Changing a nanobody against a Tox-PL-2 domain protein

The target is a Tox-PL-2 domain-containing protein from Cyanophyceae, possibly just one domain of it: MERQEEIWQAVGRITINYPLLECDKCALTVMRWLKKRGIEAKILRLRTKRRSENFVTSDRYGLDESITENGTHYGVEVMGKVFDNLSAEGLSREDWIKDFDCLSGAFVVEELTSL

The starting binder is a 121-residue nanobody: EVQLVESGGGLVQPGGSLRLSCAASGFSLGDGNYIGWVRRAPGKGEELVAYLLTKNGKTDYADSVKGRFTISADISKNTAYLQMNSLRVEDTAVYYCAKKSLSPDDRRTHWGQGTLVTVSS

Folding the sequences together gives this model.
């Protein structure tokens, strides 16, 4: 088993423990875990382009509810996969972004080192 | 063909009320759509003022209109509404209805033609 696959599986075991609306806490815990191990990673912040647009849906979570109250969601990209509290499996950045939708269809994605 | 036709705009005094309608055709509002109202005032950008997930009825509003505006839908008439109370001069804008399907295969946003609301003494 590759070290990369072991790291991804470990991150997924962390993220699945975080309920809806705790994506920021999830991202912080994953970043701390990776930093202790000298593994480079980035926080990705996805937010609706319009400030007043607070609902975001996720295909992974289900299309009947918003996964956020303020139009913002966080994931951690490590070794080419993005992890968040909505599933244990990592996604490519492209697939991670495509998983989300909002009325305008317009998002901004930014790389962050910390929250 | 998806169509959204807004109506109910007009001239109203500050403190007055209007109800905007958005008659939908080419799809059913009950099929899990985002539907919402966007306004554009002269010289300003677009503001998303209210929106609704039609399948579960969950709504949200811009801070500027909370407590004054109410979005709703009548599935049997395939029509969404924006009830606007306690209107202010700053609510003057063209109001557009917009919808987005909650389907992986169709993520386009469709727009109506707009209806003008003028709040003036």
């Amino acid at each position: 088993m590759e070290r990369q696959e072991e790291i991804w599986q470990a991150v997924g075991r962390i993220t699945i423990n975080y309920p809806l609306l705790e994506c920021d806490k999830c991202a912080l815990t994953v970043m701390r875990w990776l930093k202790k191990r000298g593994i480079e990673a980035k926080i990705l912040r996805l937010r609706t382009k319009r400030r007043s647009e607070n609902f975001v849906t996720s295909d992974r979570y289900g299309l009947d509810e918003s996964i956020t109250e303020n139009g913002t969601h966080y994931g951690v990209e490590v070794m080419g996969k993005v992890f968040d509290n909505l599933s244990a499996e990592g996604l490519s950045r492209e697939d991670w972004i495509k998983d989300f939708d909002c009325l305008s269809g317009a998002f901004v994605v930014e790389e962050l080192t910390s929250l | 063909e998806v169509q959204l036709v807004e109506s109910g705009g007009g001239l109203v005094q500050p403190g007055g009320s209007l109800r905007l309608s958005c008659a939908a055709s080419g799809f059913s509002l009950g099929d899990g759509n985002y539907i919402g109202w966007v306004r554009r005032a002269p010289g300003k950008g677009e503001e998303l003022v209210a929106y609704l997930l039609t399948k579960n009825g969950k709504t949200d509003y811009a801070d500027s209109v909370k407590g004054r505006f109410t979005i709703s839908a009548d599935i049997s008439k395939n029509t969404a509404y924006l009830q606007m109370n306690s209107l202010r001069v700053e609510d003057t804008a063209v109001y557009y209805c917009a919808k987005k399907s909650l389907s992986p295969d169709d993520r386009r946003t469709h727009w109506g033609q707009g209806t003008l609301v003028t709040v003036s003494s």

The site consists mostly of loops. The target offers basic Arg50 and Arg51, hydrophobic Phe55, Leu63 and Leu103, and acidic Asp59, Asp64 and Asp101. The nanobody meets it with part of its framework and its three binding loops, CDR1 to CDR3. Numbering is sequential along each chain.

Every structure and binding outcome here is a prediction, with no experimental measurement behind it. Each mutant is made from the best design so far and compared with it.

What does Asn33→Tyr do in CDR1, where the asparagine has no lasting contact with the target?

Result: Predicted binding is greatly improved, and the change is kept. The tyrosine makes no lasting contact either. Elsewhere, binder Glu46 and Glu47 gain contacts around target Arg50 and Arg51, while binder Tyr34 and Tyr51 lose some packing, so the effect may be indirect.

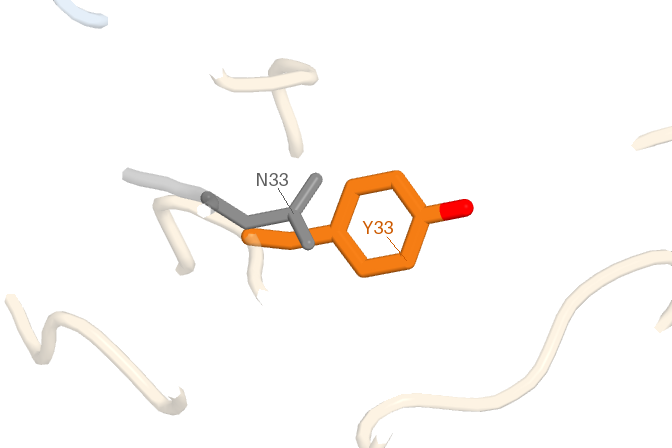
Asn33→Tyr, with the old side chain gray and the new one orange; target residues, blue in the close-ups, are too distant to appear here. Each close-up shows one of several predicted models, with close polar atoms joined by dashes; a bond that most other predictions lack is treated as absent in the text.

How do Lys100→Trp and Thr109→Leu fare in CDR3? The lysine lies against target Asp101, Cys102 and Leu103 and forms a salt bridge with the aspartate. The threonine hydrogen-bonds to the backbone of target Leu103 and touches Ser104.

Result: The pair is predicted to be severely damaging. No reliable binding arrangement emerges, plausibly because these hydrophobic replacements cannot reproduce the two polar links.

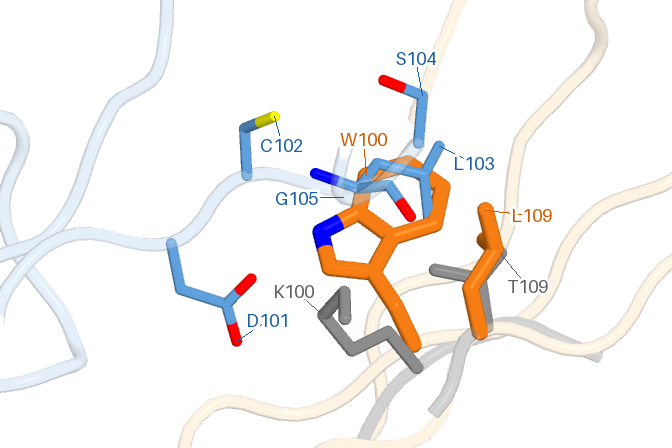
Lys100→Trp and Thr109→Leu, overlaid on the earlier pose, with target residues Asp101 through Gly105.

What happens with Ala98→Arg, at a CDR3 alanine that rests against target Leu103?

Result: Predicted binding is sharply reduced, and the nanobody cannot be placed with confidence. A long, charged side chain probably fits poorly where a methyl group meets the leucine.

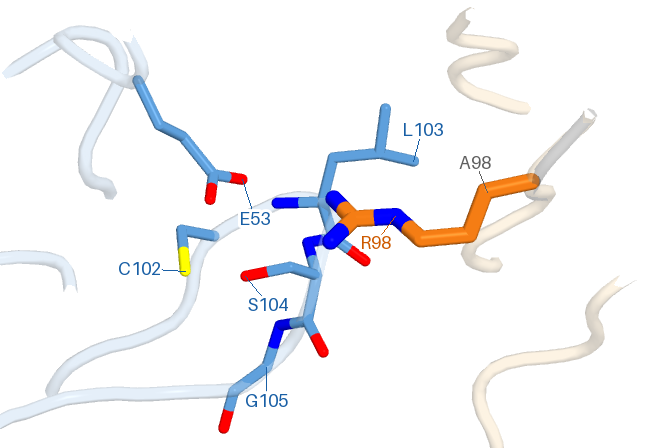
Ala98→Arg, overlaid on the earlier pose, with target Glu53 and Cys102 through Gly105.

What about Ala98→Phe with Lys100→Tyr? Both original residues touch target Leu103, and the lysine also pairs with target Asp101.

Result: Predicted binding is greatly reduced, leaving no dependable model of the complex. Crowding and the loss of positive charge are both possible causes.

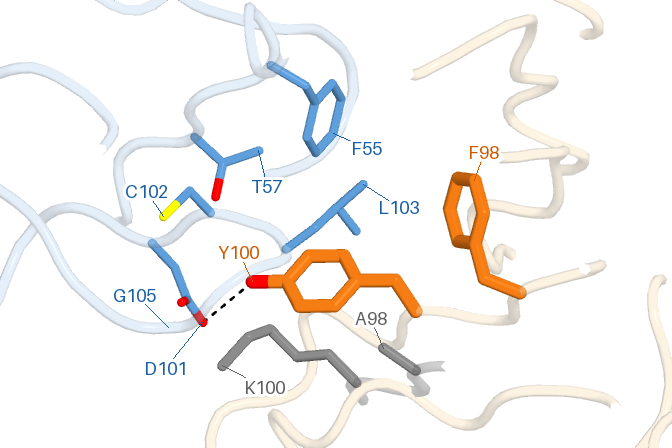
Ala98→Phe and Lys100→Tyr near target Phe55, Asp101 and Leu103.

How does CDR3 respond to Leu102→Ile and Thr109→Ile? The leucine only grazes target Leu63, while the threonine bonds to the backbone of target Leu103.

Result: Together they are predicted to be highly damaging. Binder Ile102 still grazes target Leu63 and binder Ile109 touches target Ser104, but the threonine's hydrogen bond is gone, as are framework bonds to target Arg51 and Ser52. The missing hydroxyl is a reasonable suspect.

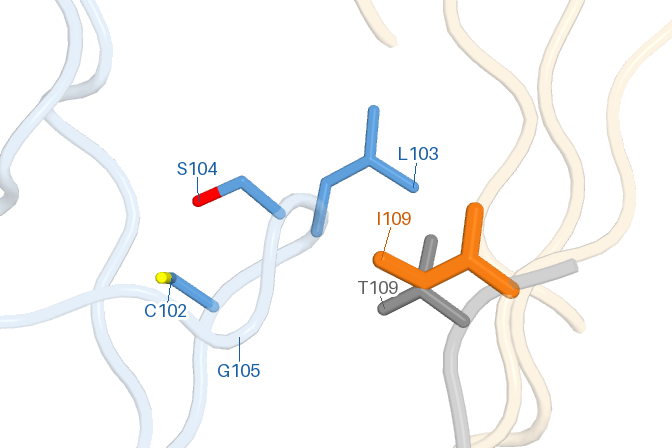
Thr109→Ile beside target residues Cys102 through Gly105.

What comes of Lys55→Leu in CDR2 and Asp105→Ala in CDR3, where neither original residue consistently touches the target?

Result: Predicted binding is improved, and both changes join Tyr33 in the best design so far. Neither new residue makes a steady contact, so the contacts do not explain the gain.

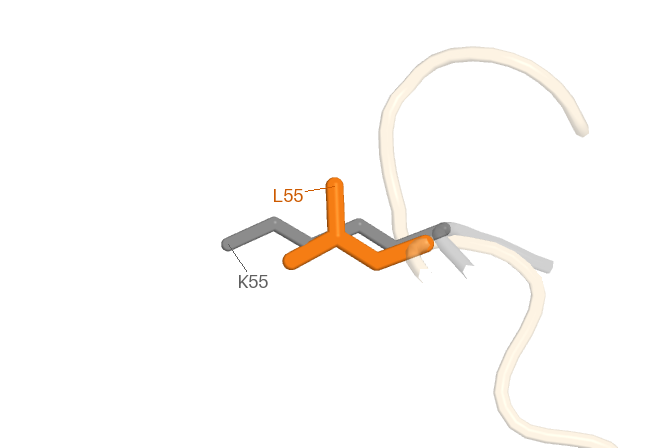
Lys55→Leu, with no target residue near enough to draw.

What does Leu53→Asp do in CDR2, where the leucine lies against target Asp64?

Result: This change is predicted to be severely damaging, and no convincing complex forms. Shedding hydrophobic surface may be costly, and the new carboxylate could also repel the target's aspartate.

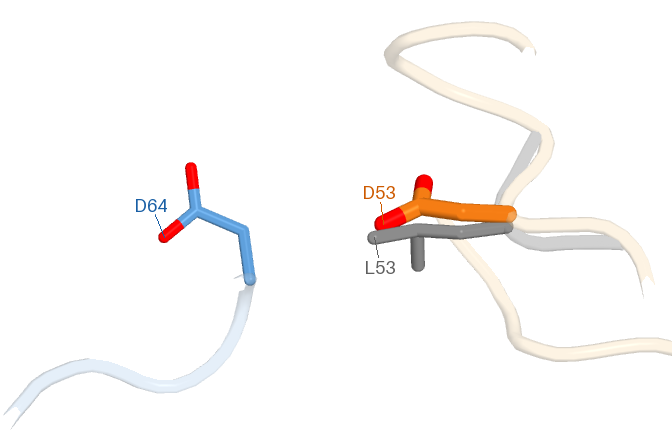
Leu53→Asp, overlaid on the earlier pose, with target Asp64.

How about Tyr34→Lys with Thr109→Ile? The CDR1 tyrosine rests on target Phe55 and Leu103, and the threonine now bonds to the target backbone at Leu103 and Ser104.

Result: Predicted binding is strongly reduced. The lysine reaches target Thr57 and forms a salt bridge with Asp101, while the isoleucine touches target Leu103 without hydrogen bonding. Framework contacts around target Arg51 are also lost. The new charge pair apparently cannot offset these losses.

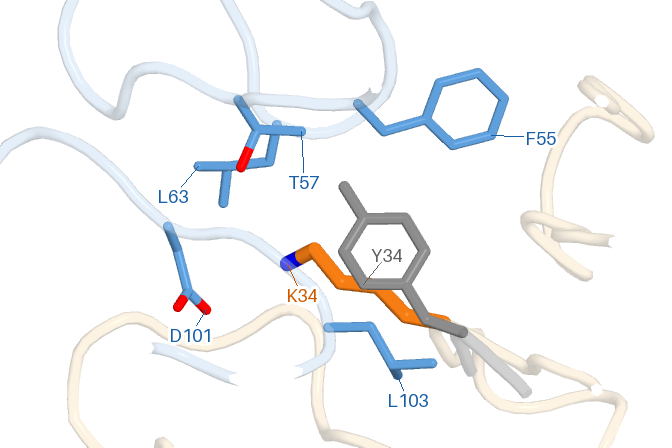
Tyr34→Lys among target Phe55, Thr57, Leu63, Asp101 and Leu103.

What follows from Pro104→Met, at a CDR3 proline that touches target Leu63?

Result: Predicted binding is essentially unchanged, and proline stays. The methionine leans on target Asp59 instead, perhaps trading one minor contact for another.

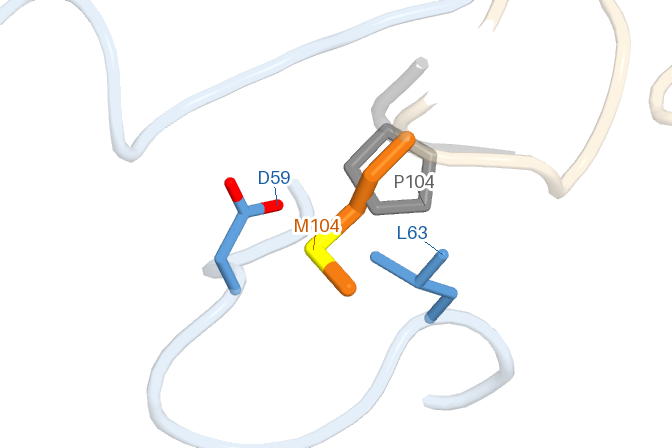
Pro104→Met with target Asp59 and Leu63.

And Pro104→Glu, replacing the same proline beside target Leu63?

Result: The change is predicted to be tolerated, but is not kept. The glutamate finds no steady partner, and binder Arg107 loses its packing against target Asp101. The proline's contact seems to contribute little.

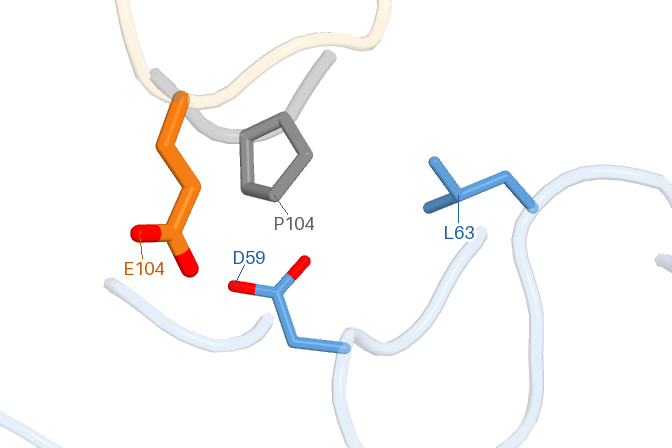
Pro104→Glu with target Asp59 and Leu63.

What do Leu53→Ala and Ala98→Tyr do together? The original residues touch target Asp64 and Leu103, respectively.

Result: Predicted binding is greatly reduced, with no trustworthy placement of the binder. Either change could be responsible: both replacements tried at binder position 53 remove hydrophobic bulk, and every one at 98 adds size.

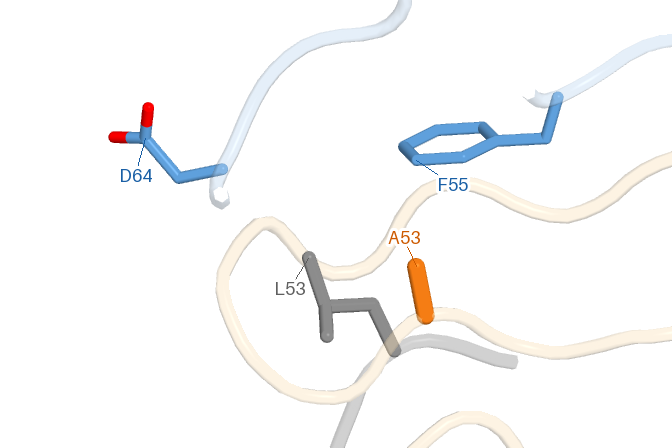
Leu53→Ala with target Phe55 and Asp64.

What does Lys100→Trp do alone, replacing the lysine that pairs with target Asp101 and lines Cys102 and Leu103?

Result: It is predicted to be severely damaging by itself, and the binding arrangement is again uncertain. This spot probably needs a slender, positively charged side chain, which neither tryptophan nor tyrosine supplies.

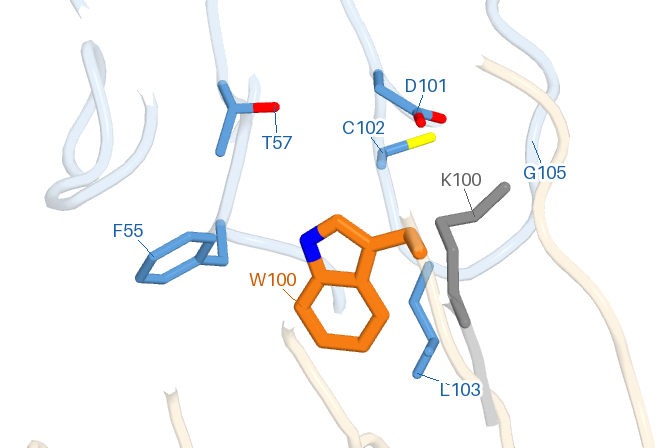
Lys100→Trp near target Phe55, Asp101, Cys102 and Leu103.

How do Pro104→Lys and Thr109→Leu fare? The proline touches target Leu63, and the threonine bonds to the target backbone at Leu103 and Ser104.

Result: Predicted binding is sharply reduced, and no reliable complex emerges. Because binder position 104 tolerates other changes, suspicion falls on losing the threonine, though the lysine is untested alone.

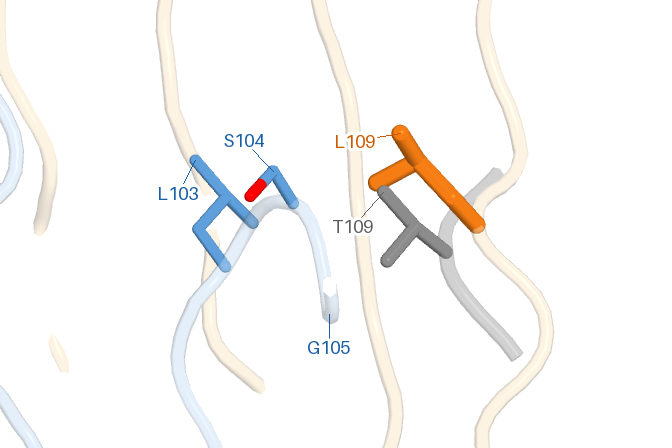
Thr109→Leu beside target Leu103, Ser104 and Gly105.

What about Tyr34→Met with Leu52→Ile? The tyrosine rests on target Phe55 and Leu103, while the CDR2 leucine has no regular target partner.

Result: The pair is predicted to be advantageous, and this mutant becomes the best design so far. Methionine keeps both hydrophobic partners, isoleucine gains none, and binder Lys58 eases away from target Phe55. A flexible methionine may fit this patch better than a rigid ring.

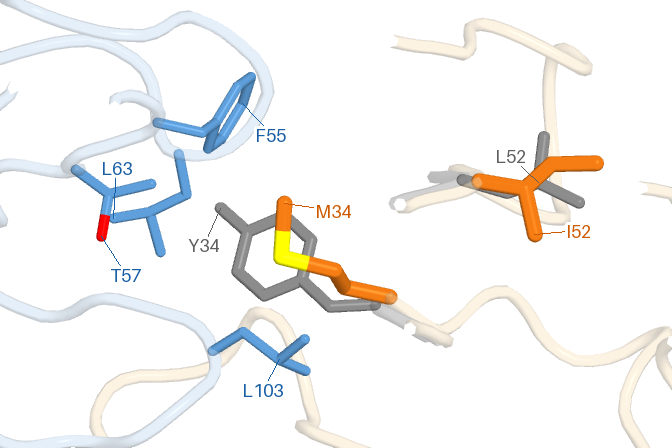
Tyr34→Met and Leu52→Ile with target Phe55, Thr57, Leu63 and Leu103.

What happens with Arg107→Thr and Thr109→Asn? The CDR3 arginine forms salt bridges with target Asp59 and Asp101 and bonds to the backbone of target Lys98. The original threonine bonds to that of target Leu103.

Result: Predicted binding is greatly reduced, and the binder has no well-defined position. Losing the salt bridges probably matters, and asparagine may not reproduce threonine's bonding geometry.

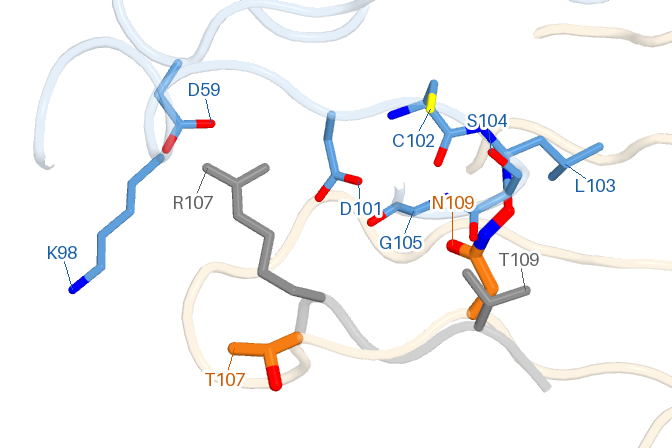
Arg107→Thr and Thr109→Asn near target Asp59, Lys98, Asp101, Leu103 and Ser104.

What does Arg107→Asp do, replacing that same partner of target Asp59, Lys98 and Asp101?

Result: Predicted binding is reduced. The new aspartate only brushes target Asp101, and the arginine's salt bridges and hydrogen bond disappear. This acidic patch appears to prefer a positive partner.

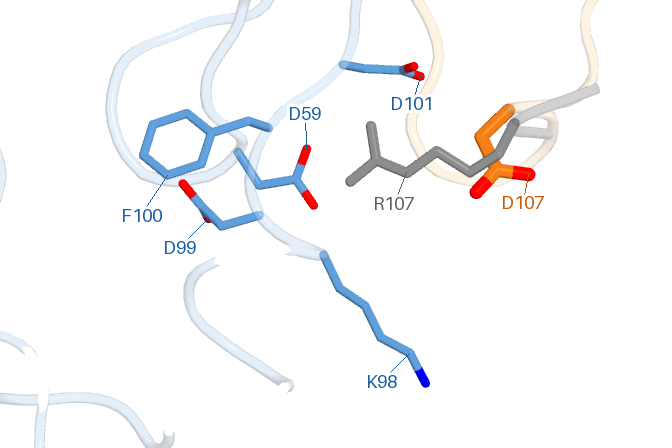
Arg107→Asp with target Asp59 and Lys98 through Asp101.

What if Met34→Tyr restores the original residue against target Phe55 and Leu103, leaving binder Ile52 in place?

Result: The reversal is predicted to be damaging, which isolates a benefit from methionine. Tyrosine touches the same partners, so the contacts alone do not explain the preference.

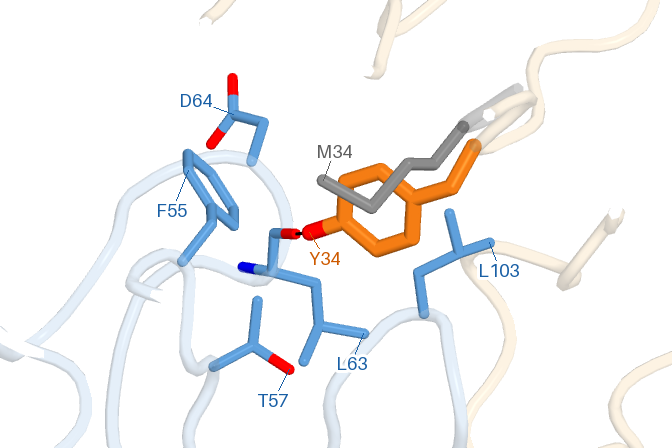
Met34→Tyr among target Phe55, Thr57, Leu63, Asp64 and Leu103.

How do Met34→Arg and Lys58→Glu fare? The methionine sits against target Phe55 and Leu103, and the CDR2 lysine just skims that phenylalanine.

Result: Predicted binding is reduced. The arginine bonds to target Thr57 and pairs with Asp101, while the glutamate meets target Phe55 and binder Leu53 loses it. As with lysine at position 34, exchanging hydrophobic packing for a salt bridge looks unfavorable, though neither is tested alone.

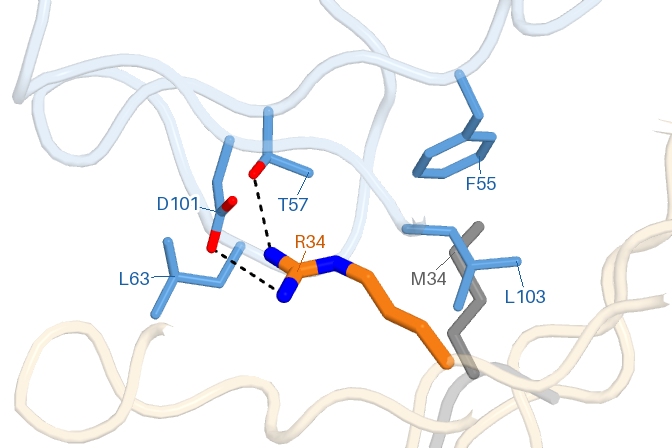
Met34→Arg among target Phe55, Thr57, Leu63, Asp101 and Leu103.

What comes of Leu102→Lys with Arg107→Asn? The leucine grazes target Leu63, and the arginine holds target Asp59, Lys98 and Asp101.

Result: The combination is predicted to be highly damaging. The lysine takes over both salt bridges and touches target Leu63, while the asparagine scarcely reaches target Asp101. The nanobody shifts, separating its Met34 from target Phe55 and losing framework bonds to target Arg51. Where the positive charge comes from seems to matter.

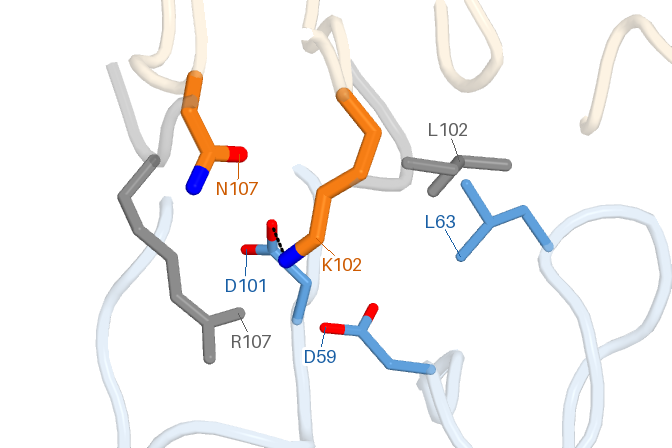
Leu102→Lys and Arg107→Asn, with the old binder overlaid on the new pose, near target Asp59, Leu63 and Asp101.

The best design overall carries Asn33→Tyr, Tyr34→Met, Leu52→Ile, Lys55→Leu and Asp105→Ala. Its predicted binding is greatly improved over the start, and its interface is modelled with confidence.

Its sequence is: EVQLVESGGGLVQPGGSLRLSCAASGFSLGDGYMIGWVRRAPGKGEELVAYILTLNGKTDYADSVKGRFTISADISKNTAYLQMNSLRVEDTAVYYCAKKSLSPADRRTHWGQGTLVTVSS

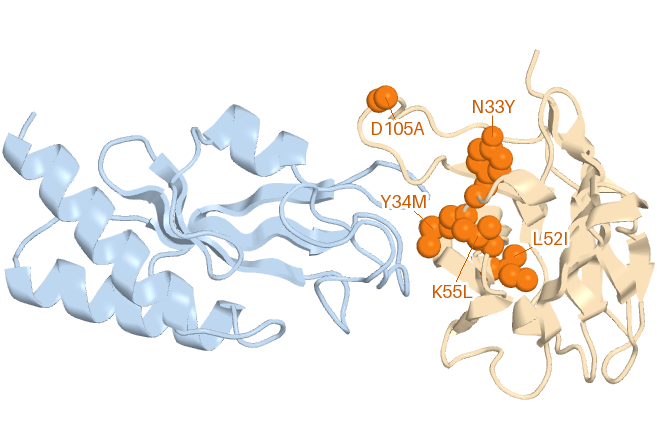
The final complex, with the target pale blue, the binder pale orange and the side chains that differ from the start as orange spheres.

The predictions favor a binder that covers the target's hydrophobic Phe55 and Leu103 without crowding them. Binder Met34 touches both and is preferred to tyrosine, binder Tyr51 and Leu53 cover the phenylalanine, and the binder's small Ala98 fits against the leucine. Beside this patch, they favor positive Lys100 and Arg107 on the binder, facing the target's aspartates. Binder Thr109 also looks worth keeping for its bond to the target backbone, although it is never changed alone. Framework Lys44, Glu46, Glu47 and Leu48 hold the target loop around Arg51, but their importance is untested.

The predictions argue against bulk at binder position 98, aromatic rings at 100, aspartate at 53, removing the positive charge at 107 and, less certainly, a positive charge at 34. Position 104 accepts methionine or glutamate. With the central contacts preserved, positions outside them deserve attention: the largest predicted gain comes from binder Tyr33, which has no steady contact with the target.